Mutating a nanobody against a PilZ protein

The target is a putative type IV pilus assembly PilZ protein from Desulfobacterales. Its binding site spans several strands, neighbouring loops and part of a helix.

Target sequence: MRPDERRKYPRIKTDNLMSYACTDDTGQELNQGIGTALDISQGGLLLESHSPIEAKKILLTFIDPDNEFFEINGEIAYCKEIKTGMFQTGIRFSENNKNIRKAIVSIVKTYNVQKQSEK

Starting nanobody: QVQLQESGGGLVQAGGSLRLSCAASGHTSSISAVGWFRQAPGKEREFVGAIIWLTGATSYADSVKDRFTISRDNAKNTVYLEMNNLKPEDTAVYYCAATTASYGSLTRPSGYDYWGQGTQVTVSS

Backbone model:
Amino acid sequence: MRPDERRKYPRIKTDNLMSYACTDDTGQELNQGIGTALDISQGGLLLESHSPIEAKKILLTFIDPDNEFFEINGEIAYCKEIKTGMFQTGIRFSENNKNIRKAIVSIVKTYNVQKQSEK
Amino acid sequence: QVQLQESGGGLVQAGGSLRLSCAASGHTSSISAVGWFRQAPGKEREFVGAIIWLTGATSYADSVKDRFTISRDNAKNTVYLEMNNLKPEDTAVYYCAATTASYGSLTRPSGYDYWGQGTQVTVSS
């Protein structure tokens, strides 16, 4: 499959802090940590972290500037070390569009606030 | 404004344990994350670990991740750094730091707006 055929939705750049948790089939936590979302779309997210993420399923959690809490379930498509101690993980969303749309709106709001503060 | 005060440092033998505290006051409801850094003489501040304030998610530097644990006491607005199996290389001034931003990097000192005064940890061989 060509890379262009994997991208069904436009990607929005971000720098949002994320927490993540990965579980096995029994619900036991395998891995957890913190990363930064580099982009997000209706279909997925690119996460940057300082640890590899070796799991199939992942729960992403973050907070927007208005302290609203968001949870997104996803599946790990790949994890790549881009330089020593820095990893990028492609995450495909596994759930409904309504929660993901709300998260995208919140992330766009955060990015716009950040851009104005840096001027 | 957020104010941070570290405590719990001291002298400990190699292989021992120590728990540092970082007490937050002021506008603590605006805190997004707390980080721990350390600085040995003649060296730059080194990332130790971080915790997301509301979720409790943690991340650690590779050099400490099996020995150090970060936790938060919701009732006291206090973050702890539990250090186990201490080594002489862990000798440093330990700083806690906080950010109110929901973006950026937590592993660099520039990602944090508020800093404590530091507490000395000395590990003897």

All structures and binding effects described here were computed, not measured. Residues are numbered sequentially along each chain, without an antibody numbering scheme.

In the starting model, the nanobody's CDR2 loop lay against the target's strands around Ser19, Gln32, Ile34 and Ile63. CDR3 paired its backbone with target Asp15 and Leu17 and reached His50 and Gln114. Each variant was made from, and compared with, the best design so far.

1. Thr58Ile in CDR2 with Gly104Thr in CDR3 was predicted to weaken binding. Thr58 had hydrogen-bonded to target Gln32, and Gly104 to target Asp15. The nanobody now sat differently, with Ile58 grazing target Ile63 and Thr104 pairing with the backbone of target Phe69. Either the lost hydroxyl or the added bulk could have displaced it.

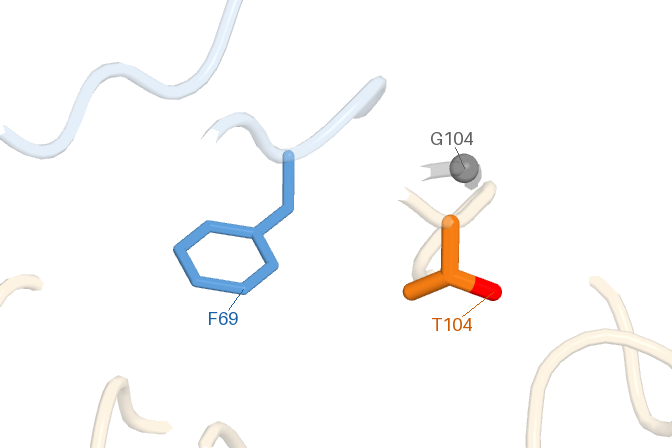
Gly104Thr near target Phe69, with the old binder laid onto the new pose (old side chain gray, new one orange, target residues blue). Only one of the repeated predictions is pictured each time, with dashes for its possible hydrogen bonds; a bond that most other predictions lack is treated as absent in the text.

2. Ala50Asp and Thr58Ile in CDR2, with Leu106Asn in CDR3, scored far below the starting design, and no reliable binding arrangement emerged. Leu106 had rested on target Leu17 and Ile34, while Ala50 brushed Ile34. Polar replacements probably suited this hydrophobic patch poorly, although removing the Thr58 hydroxyl may also have mattered.

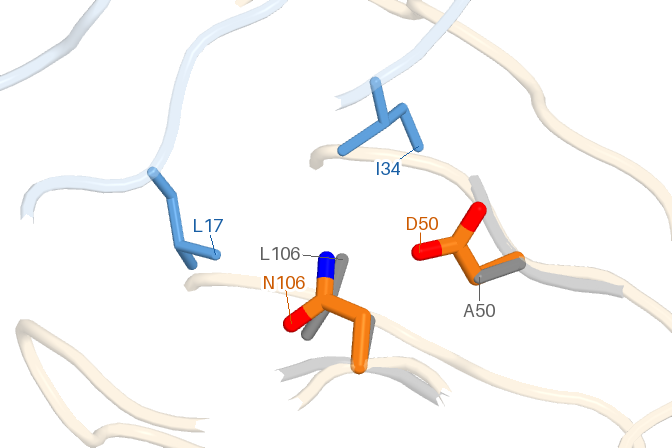
Leu106Asn and Ala50Asp laid onto the earlier pose, with target Leu17 and Ile34.

3. With Ala50Val alone, predicted affinity decreased sharply. Alanine had only just reached target Ile34, and the valine variant could not be placed with confidence. A light contact need not mean spare room, and a branched side chain may have crowded its neighbours.

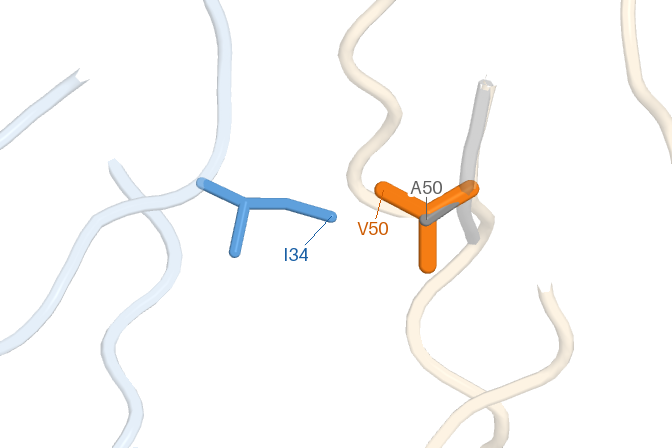
Ala50Val laid onto the earlier pose, beside target Ile34.

4. The CDR3 pair Tyr103Val and Gly104Ser was predicted to diminish binding greatly. Tyr103 had lain against target Asp15 and Gln114, next to the backbone bonds of Gly104. The variant had no dependable pose. Valine has less reach than tyrosine, and serine allows fewer backbone shapes than glycine, so either could have unsettled the loop.

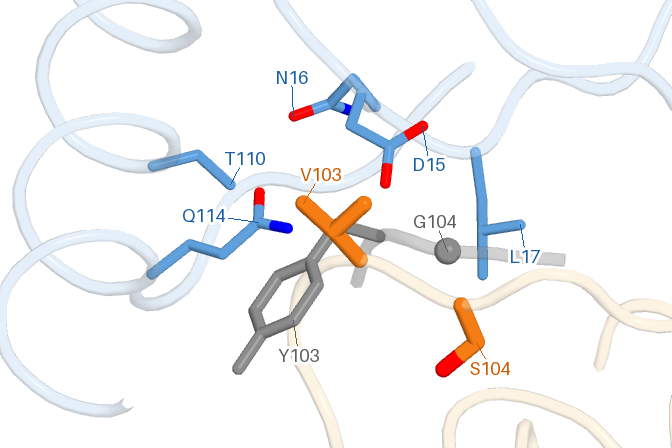
Tyr103Val and Gly104Ser laid onto the earlier pose, near target Asp15, Leu17 and Gln114.

5. Tyr103Leu by itself scored far below the starting design and left the docking uncertain. With the rest of the starting sequence unchanged, leucine apparently could not replace the aromatic ring against target Asp15 and Gln114.

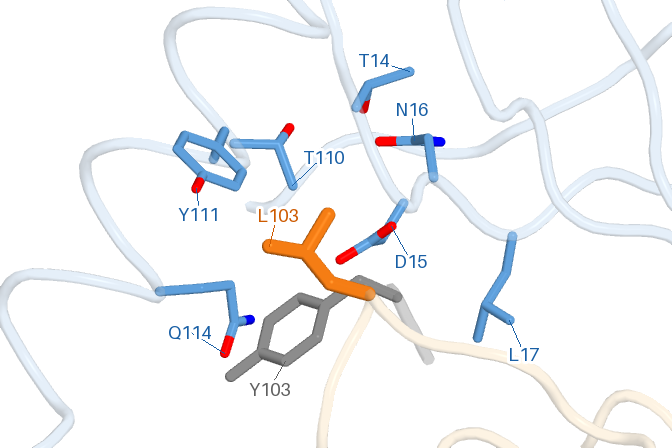
Tyr103Leu among target Asp15, Asn16, Thr110 and Gln114.

6. Ile52Glu and Ala57Tyr, both in CDR2, were predicted to destabilize the complex severely. Ile52 had contacted target Ile34, and Ala57 target Ser19. No trustworthy pose remained, but a charge against a hydrocarbon and a large ring in place of a methyl group are both plausible causes.

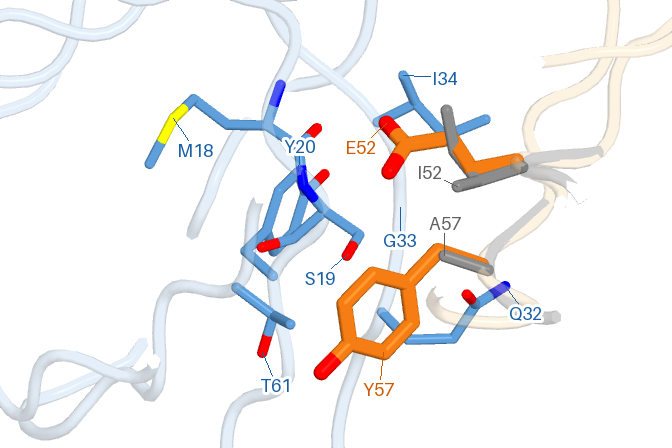
Ala57Tyr and Ile52Glu laid onto the earlier pose, near target Ser19 and Ile34.

7. Predicted affinity decreased with the CDR3 mutation Ala101Ser. Alanine had made glancing contact with target Leu17, and the variant's placement was uncertain. Such a faint contact does little to explain the loss.

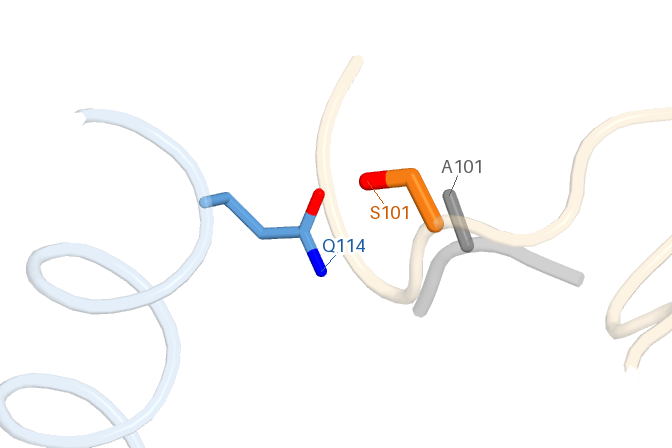
Ala101Ser beside target Gln114.

8. Combining Ala57Ile, Ala101Arg and Tyr103Ile was predicted to weaken binding greatly. Ala57 had met target Ser19, Ala101 had grazed Leu17, and Tyr103 had lain on Asp15 and Gln114. With three changes and no credible pose, the loss could not be assigned to any one.

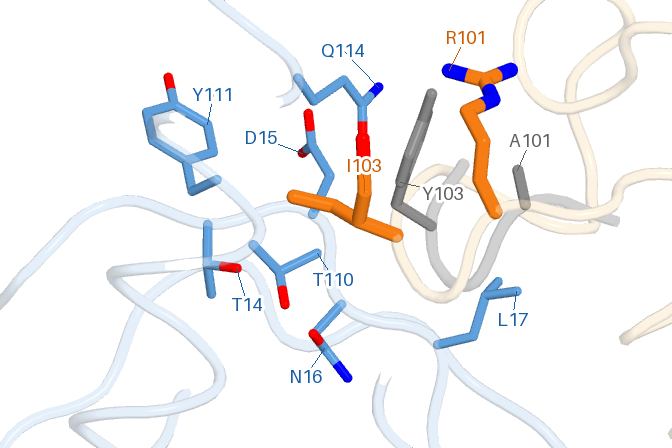
Tyr103Ile and Ala101Arg near target Asp15, Leu17 and Gln114.

9. Thr107Ala with Gly111Asp, both in CDR3, was predicted to boost binding greatly, and this became the best design so far. Ala107 still lay against target His50 but lacked threonine's hydrogen bond to it. Position 111 had no lasting target contact before or after, and binder Thr55 lost its contact with target Thr61. These contacts do not explain the gain, which could have come from either mutation, perhaps through loop shape or charge.

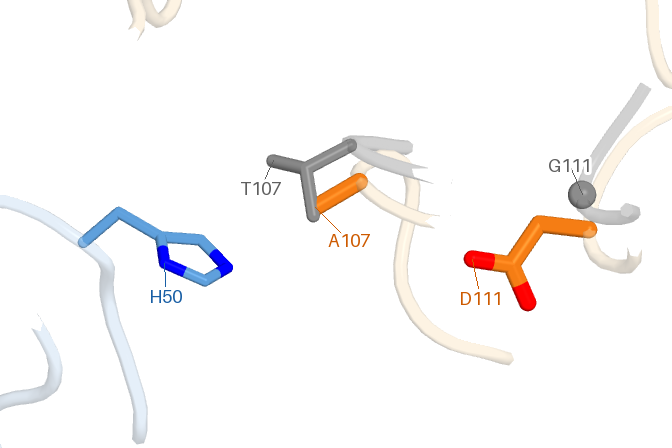
Thr107Ala and Gly111Asp with target His50.

10. Ser59Ile in CDR2 with Ser102Ala in CDR3 scored far below the new best design. Ser59 had touched target Ile34, and Ser102 had paired with the backbone of target Leu17. The variant found no convincing pose. Alanine can make the same backbone bond, so crowding by Ile59 is a reasonable suspect, though it was not tested alone.

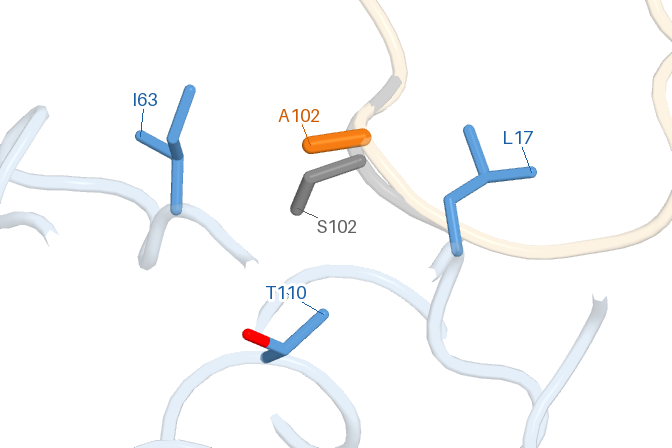
Ser102Ala laid onto the earlier pose, with target Leu17, Ile63 and Thr110.

11. Predicted affinity decreased steeply with Ile51Val in CDR2 plus Gly104Tyr and Leu106Glu, and the binding geometry became unclear. Ile51 had scarcely met target Ile34, whereas Gly104 had bonded through its backbone to target Asp15 and Thr36, and Leu106 had covered Leu17 and Ile34. The added ring and the charge facing a hydrophobic patch seem the likelier causes.

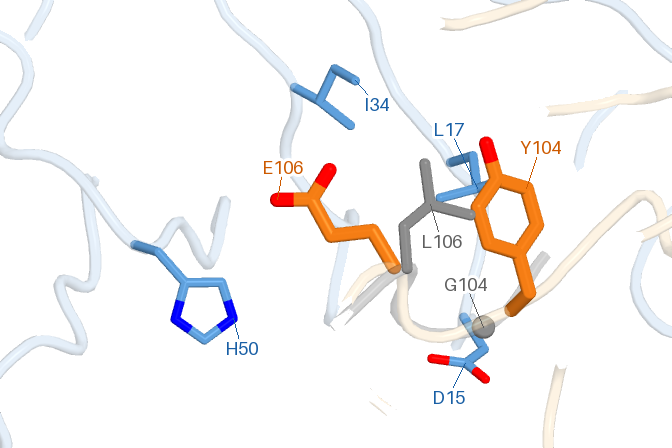
Gly104Tyr and Leu106Glu laid onto the earlier pose, near target Asp15, Leu17 and Ile34.

12. Ala57Ile alone was predicted to diminish binding. The nanobody adopted another pose, in which residue 57 met target Ile63 instead of Ser19. The larger, branched side chain probably fitted poorly against the strand carrying Ser19.

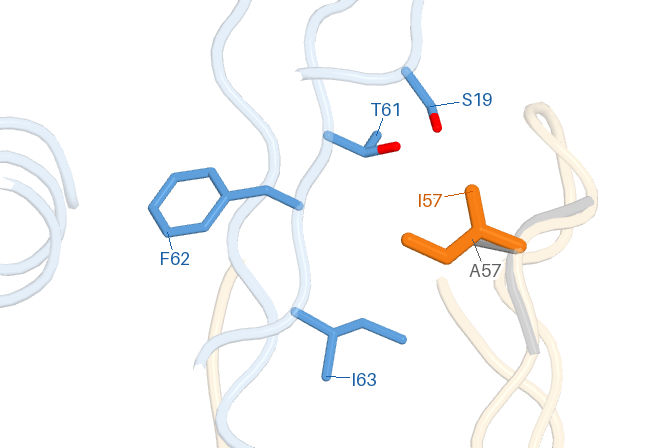
Ala57Ile near target Ser19 and Ile63, with the old binder laid onto the new pose.

13. Ser102Leu was predicted to strengthen binding and was carried forward. Leucine kept the backbone pairing with target Leu17, added packing against Asp64, Pro65, Thr110 and Gln114, and gained a backbone hydrogen bond to Gln114. It appears to have filled a space between a target loop and the helix that serine was too short to occupy. Binder Tyr103 meanwhile left target Thr110, contacted Lys115 and hydrogen-bonded to Glu118.

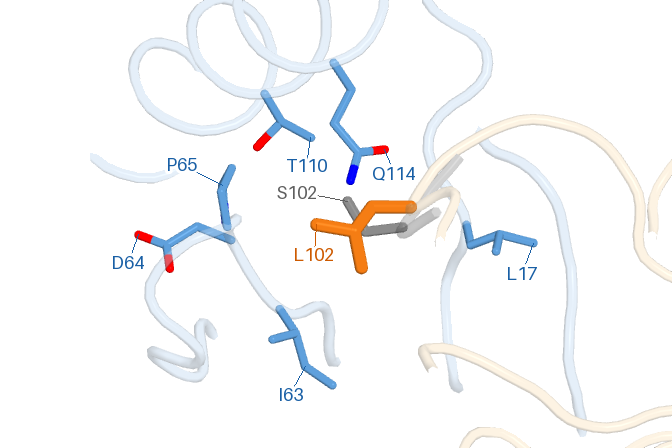
Ser102Leu among target Leu17, Asp64, Pro65, Thr110 and Gln114.

14. Ala101Ser, now next to Leu102, scored far below the best design so far. Serine still brushed target Leu17 but no longer Gln114. Binder Gly104 gained a bond to target Asp15, while Thr55 and Ala57 lost contact with target Ser19. Serine was thus unfavorable in both backgrounds, perhaps because its hydroxyl altered how CDR3 sat.

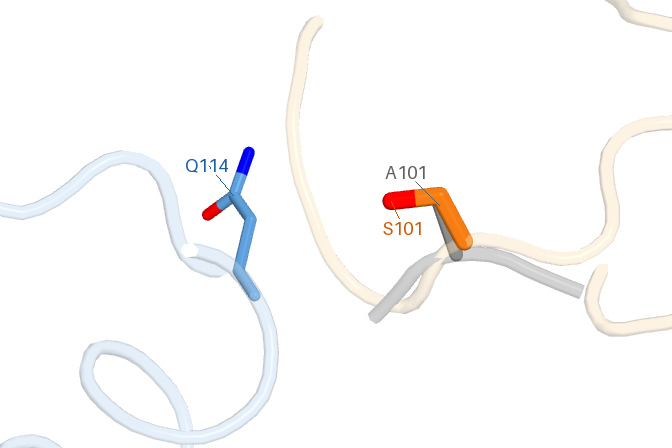
Ala101Ser with target Gln114.

15. In the Leu102 background, Ala57Ile was predicted to destabilize the complex markedly. Isoleucine reached target Gln32 and Gly33 as well as Ser19, and binder Ile52 gained contact with target Leu17. However, Thr55 lost its hydrogen bond and packing with Ser19, and Thr58 lost its backbone bond to Gln32. The extra bulk may have wedged CDR2 away from the strands despite adding contacts.

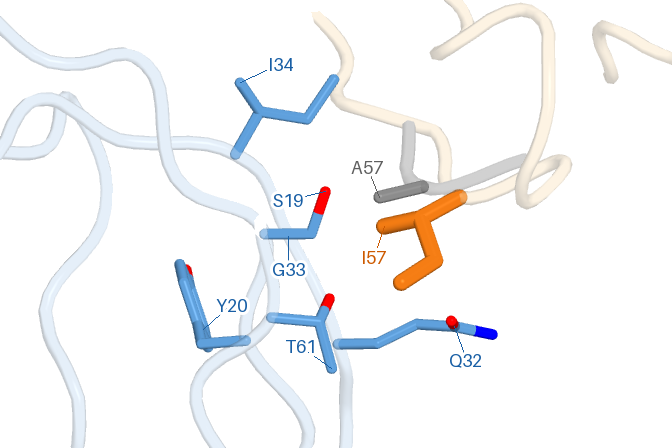
Ala57Ile beside target Ser19, Gln32 and Gly33.

16. Thr58Gly, Tyr103Trp and Gly104Ser together were predicted to diminish binding severely, with no reliable pose. The mutations removed a side chain bonded to target Gln32, replaced the tyrosine bonded to Glu118, and enlarged the glycine bonded to Asp15 and Thr36. Any of these could have contributed.

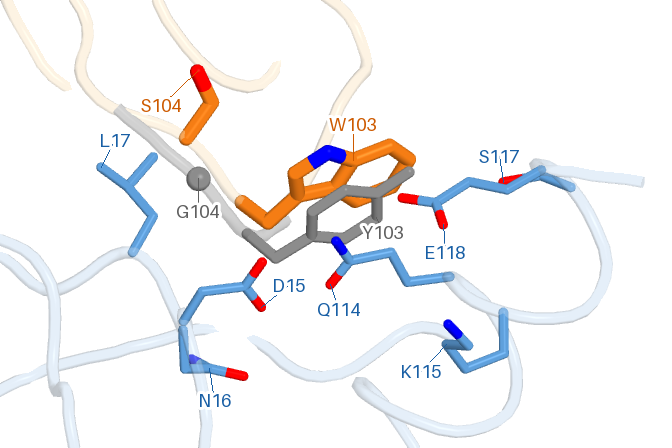
Tyr103Trp and Gly104Ser near target Asp15, Gln114, Lys115 and Glu118.

17. With Leu54Asp in CDR2 and Tyr103Asp, predicted affinity decreased greatly, and the complex could not be modelled confidently. Leu54 had rested on target Ile63 and Phe69, hydrophobic partners ill suited to a carboxylate. Asp103 would also have put a negative charge near target Asp15 and Glu118, possibly causing repulsion.

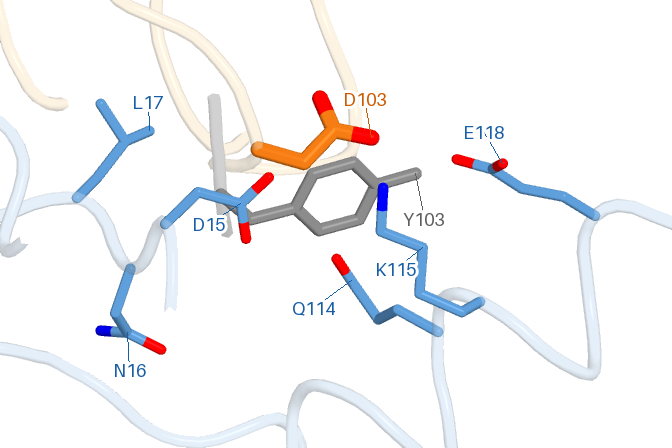
Tyr103Asp laid onto the earlier pose, near target Asp15, Gln114 and Glu118.

18. Ser59Asp, Ala101Arg and Tyr103Leu together were predicted to stabilize the complex, and all were kept. Asp59 retained contact with target Ile34, added Gly33 and His50, and hydrogen-bonded to the histidine, a natural partner for a carboxylate. Arg101, like alanine, only grazed target Leu17 and Gln114. Leu103 stayed on target Asp15 and Gln114 but exchanged Lys115 and Glu118 for Asn16 and Thr110. In the binder's framework, Phe47 now met target His50 and Asp62 hydrogen-bonded to Ser51, while Thr55 and Ala57 in CDR2 left Ser19. Since Tyr103Leu alone had scored poorly in the starting design, its effect probably depended on the surrounding sequence. No single mutation can be credited.

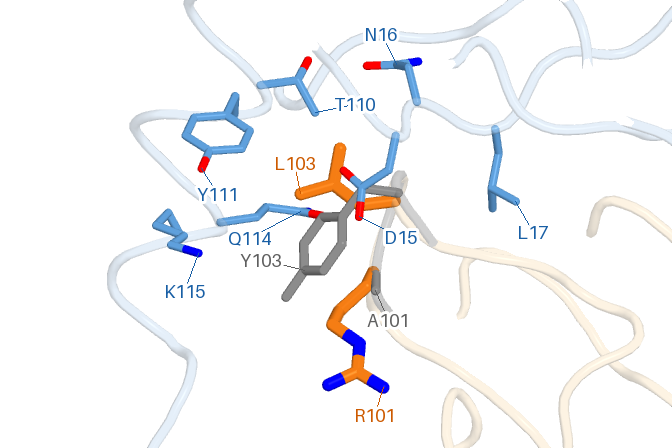
Tyr103Leu and Ala101Arg among target Asp15, Asn16, Thr110 and Gln114.

The best design overall was variant 18, carrying Ser59Asp, Ala101Arg, Ser102Leu, Tyr103Leu, Thr107Ala and Gly111Asp. It scored far above the starting nanobody, and its interface was predicted with confidence.

Final sequence: QVQLQESGGGLVQAGGSLRLSCAASGHTSSISAVGWFRQAPGKEREFVGAIIWLTGATDYADSVKDRFTISRDNAKNTVYLEMNNLKPEDTAVYYCAATTRLLGSLARPSDYDYWGQGTQVTVSS

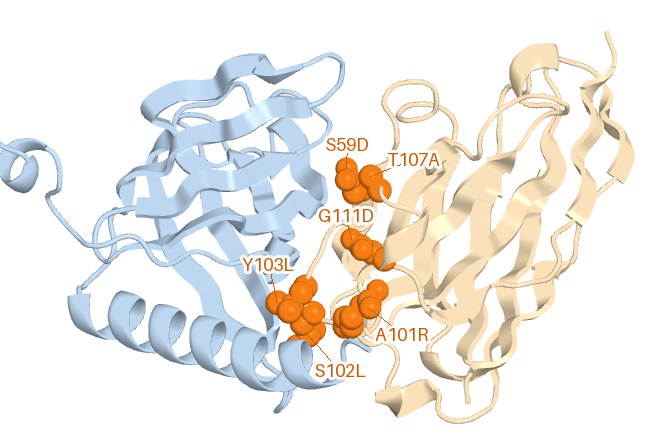
The final complex, with the target pale blue, the binder pale orange and the side chains that differ from the start as orange spheres.

Against this target, the predictions favor a CDR3 whose backbone pairs with target Leu17 and Asp15 through positions 102 and 104. Leucine at 102, reaching between the target's loop and helix, was the one gain traced to a single mutation. Glycine appears preferable at 104, although it was only replaced alongside other changes. Position 103 took tyrosine or, in the final context, leucine.

The favored models also keep hydrophobic Ile52, Leu54 and Leu106 over target Ile34, Ile63 and Leu17, with Thr55 against Ile63 and Phe69 and Thr58 hydrogen-bonded to Gln32. Around target His50 and Ser51, they place Asp59 and the framework's Phe47 and Asp62. Ala107 and Asp111 are favored as a pair, for reasons the contacts leave open. The predictions argue against larger side chains at 50 and 57, against serine at 101 and, less directly, against polar or charged replacements at 52, 54 and 106.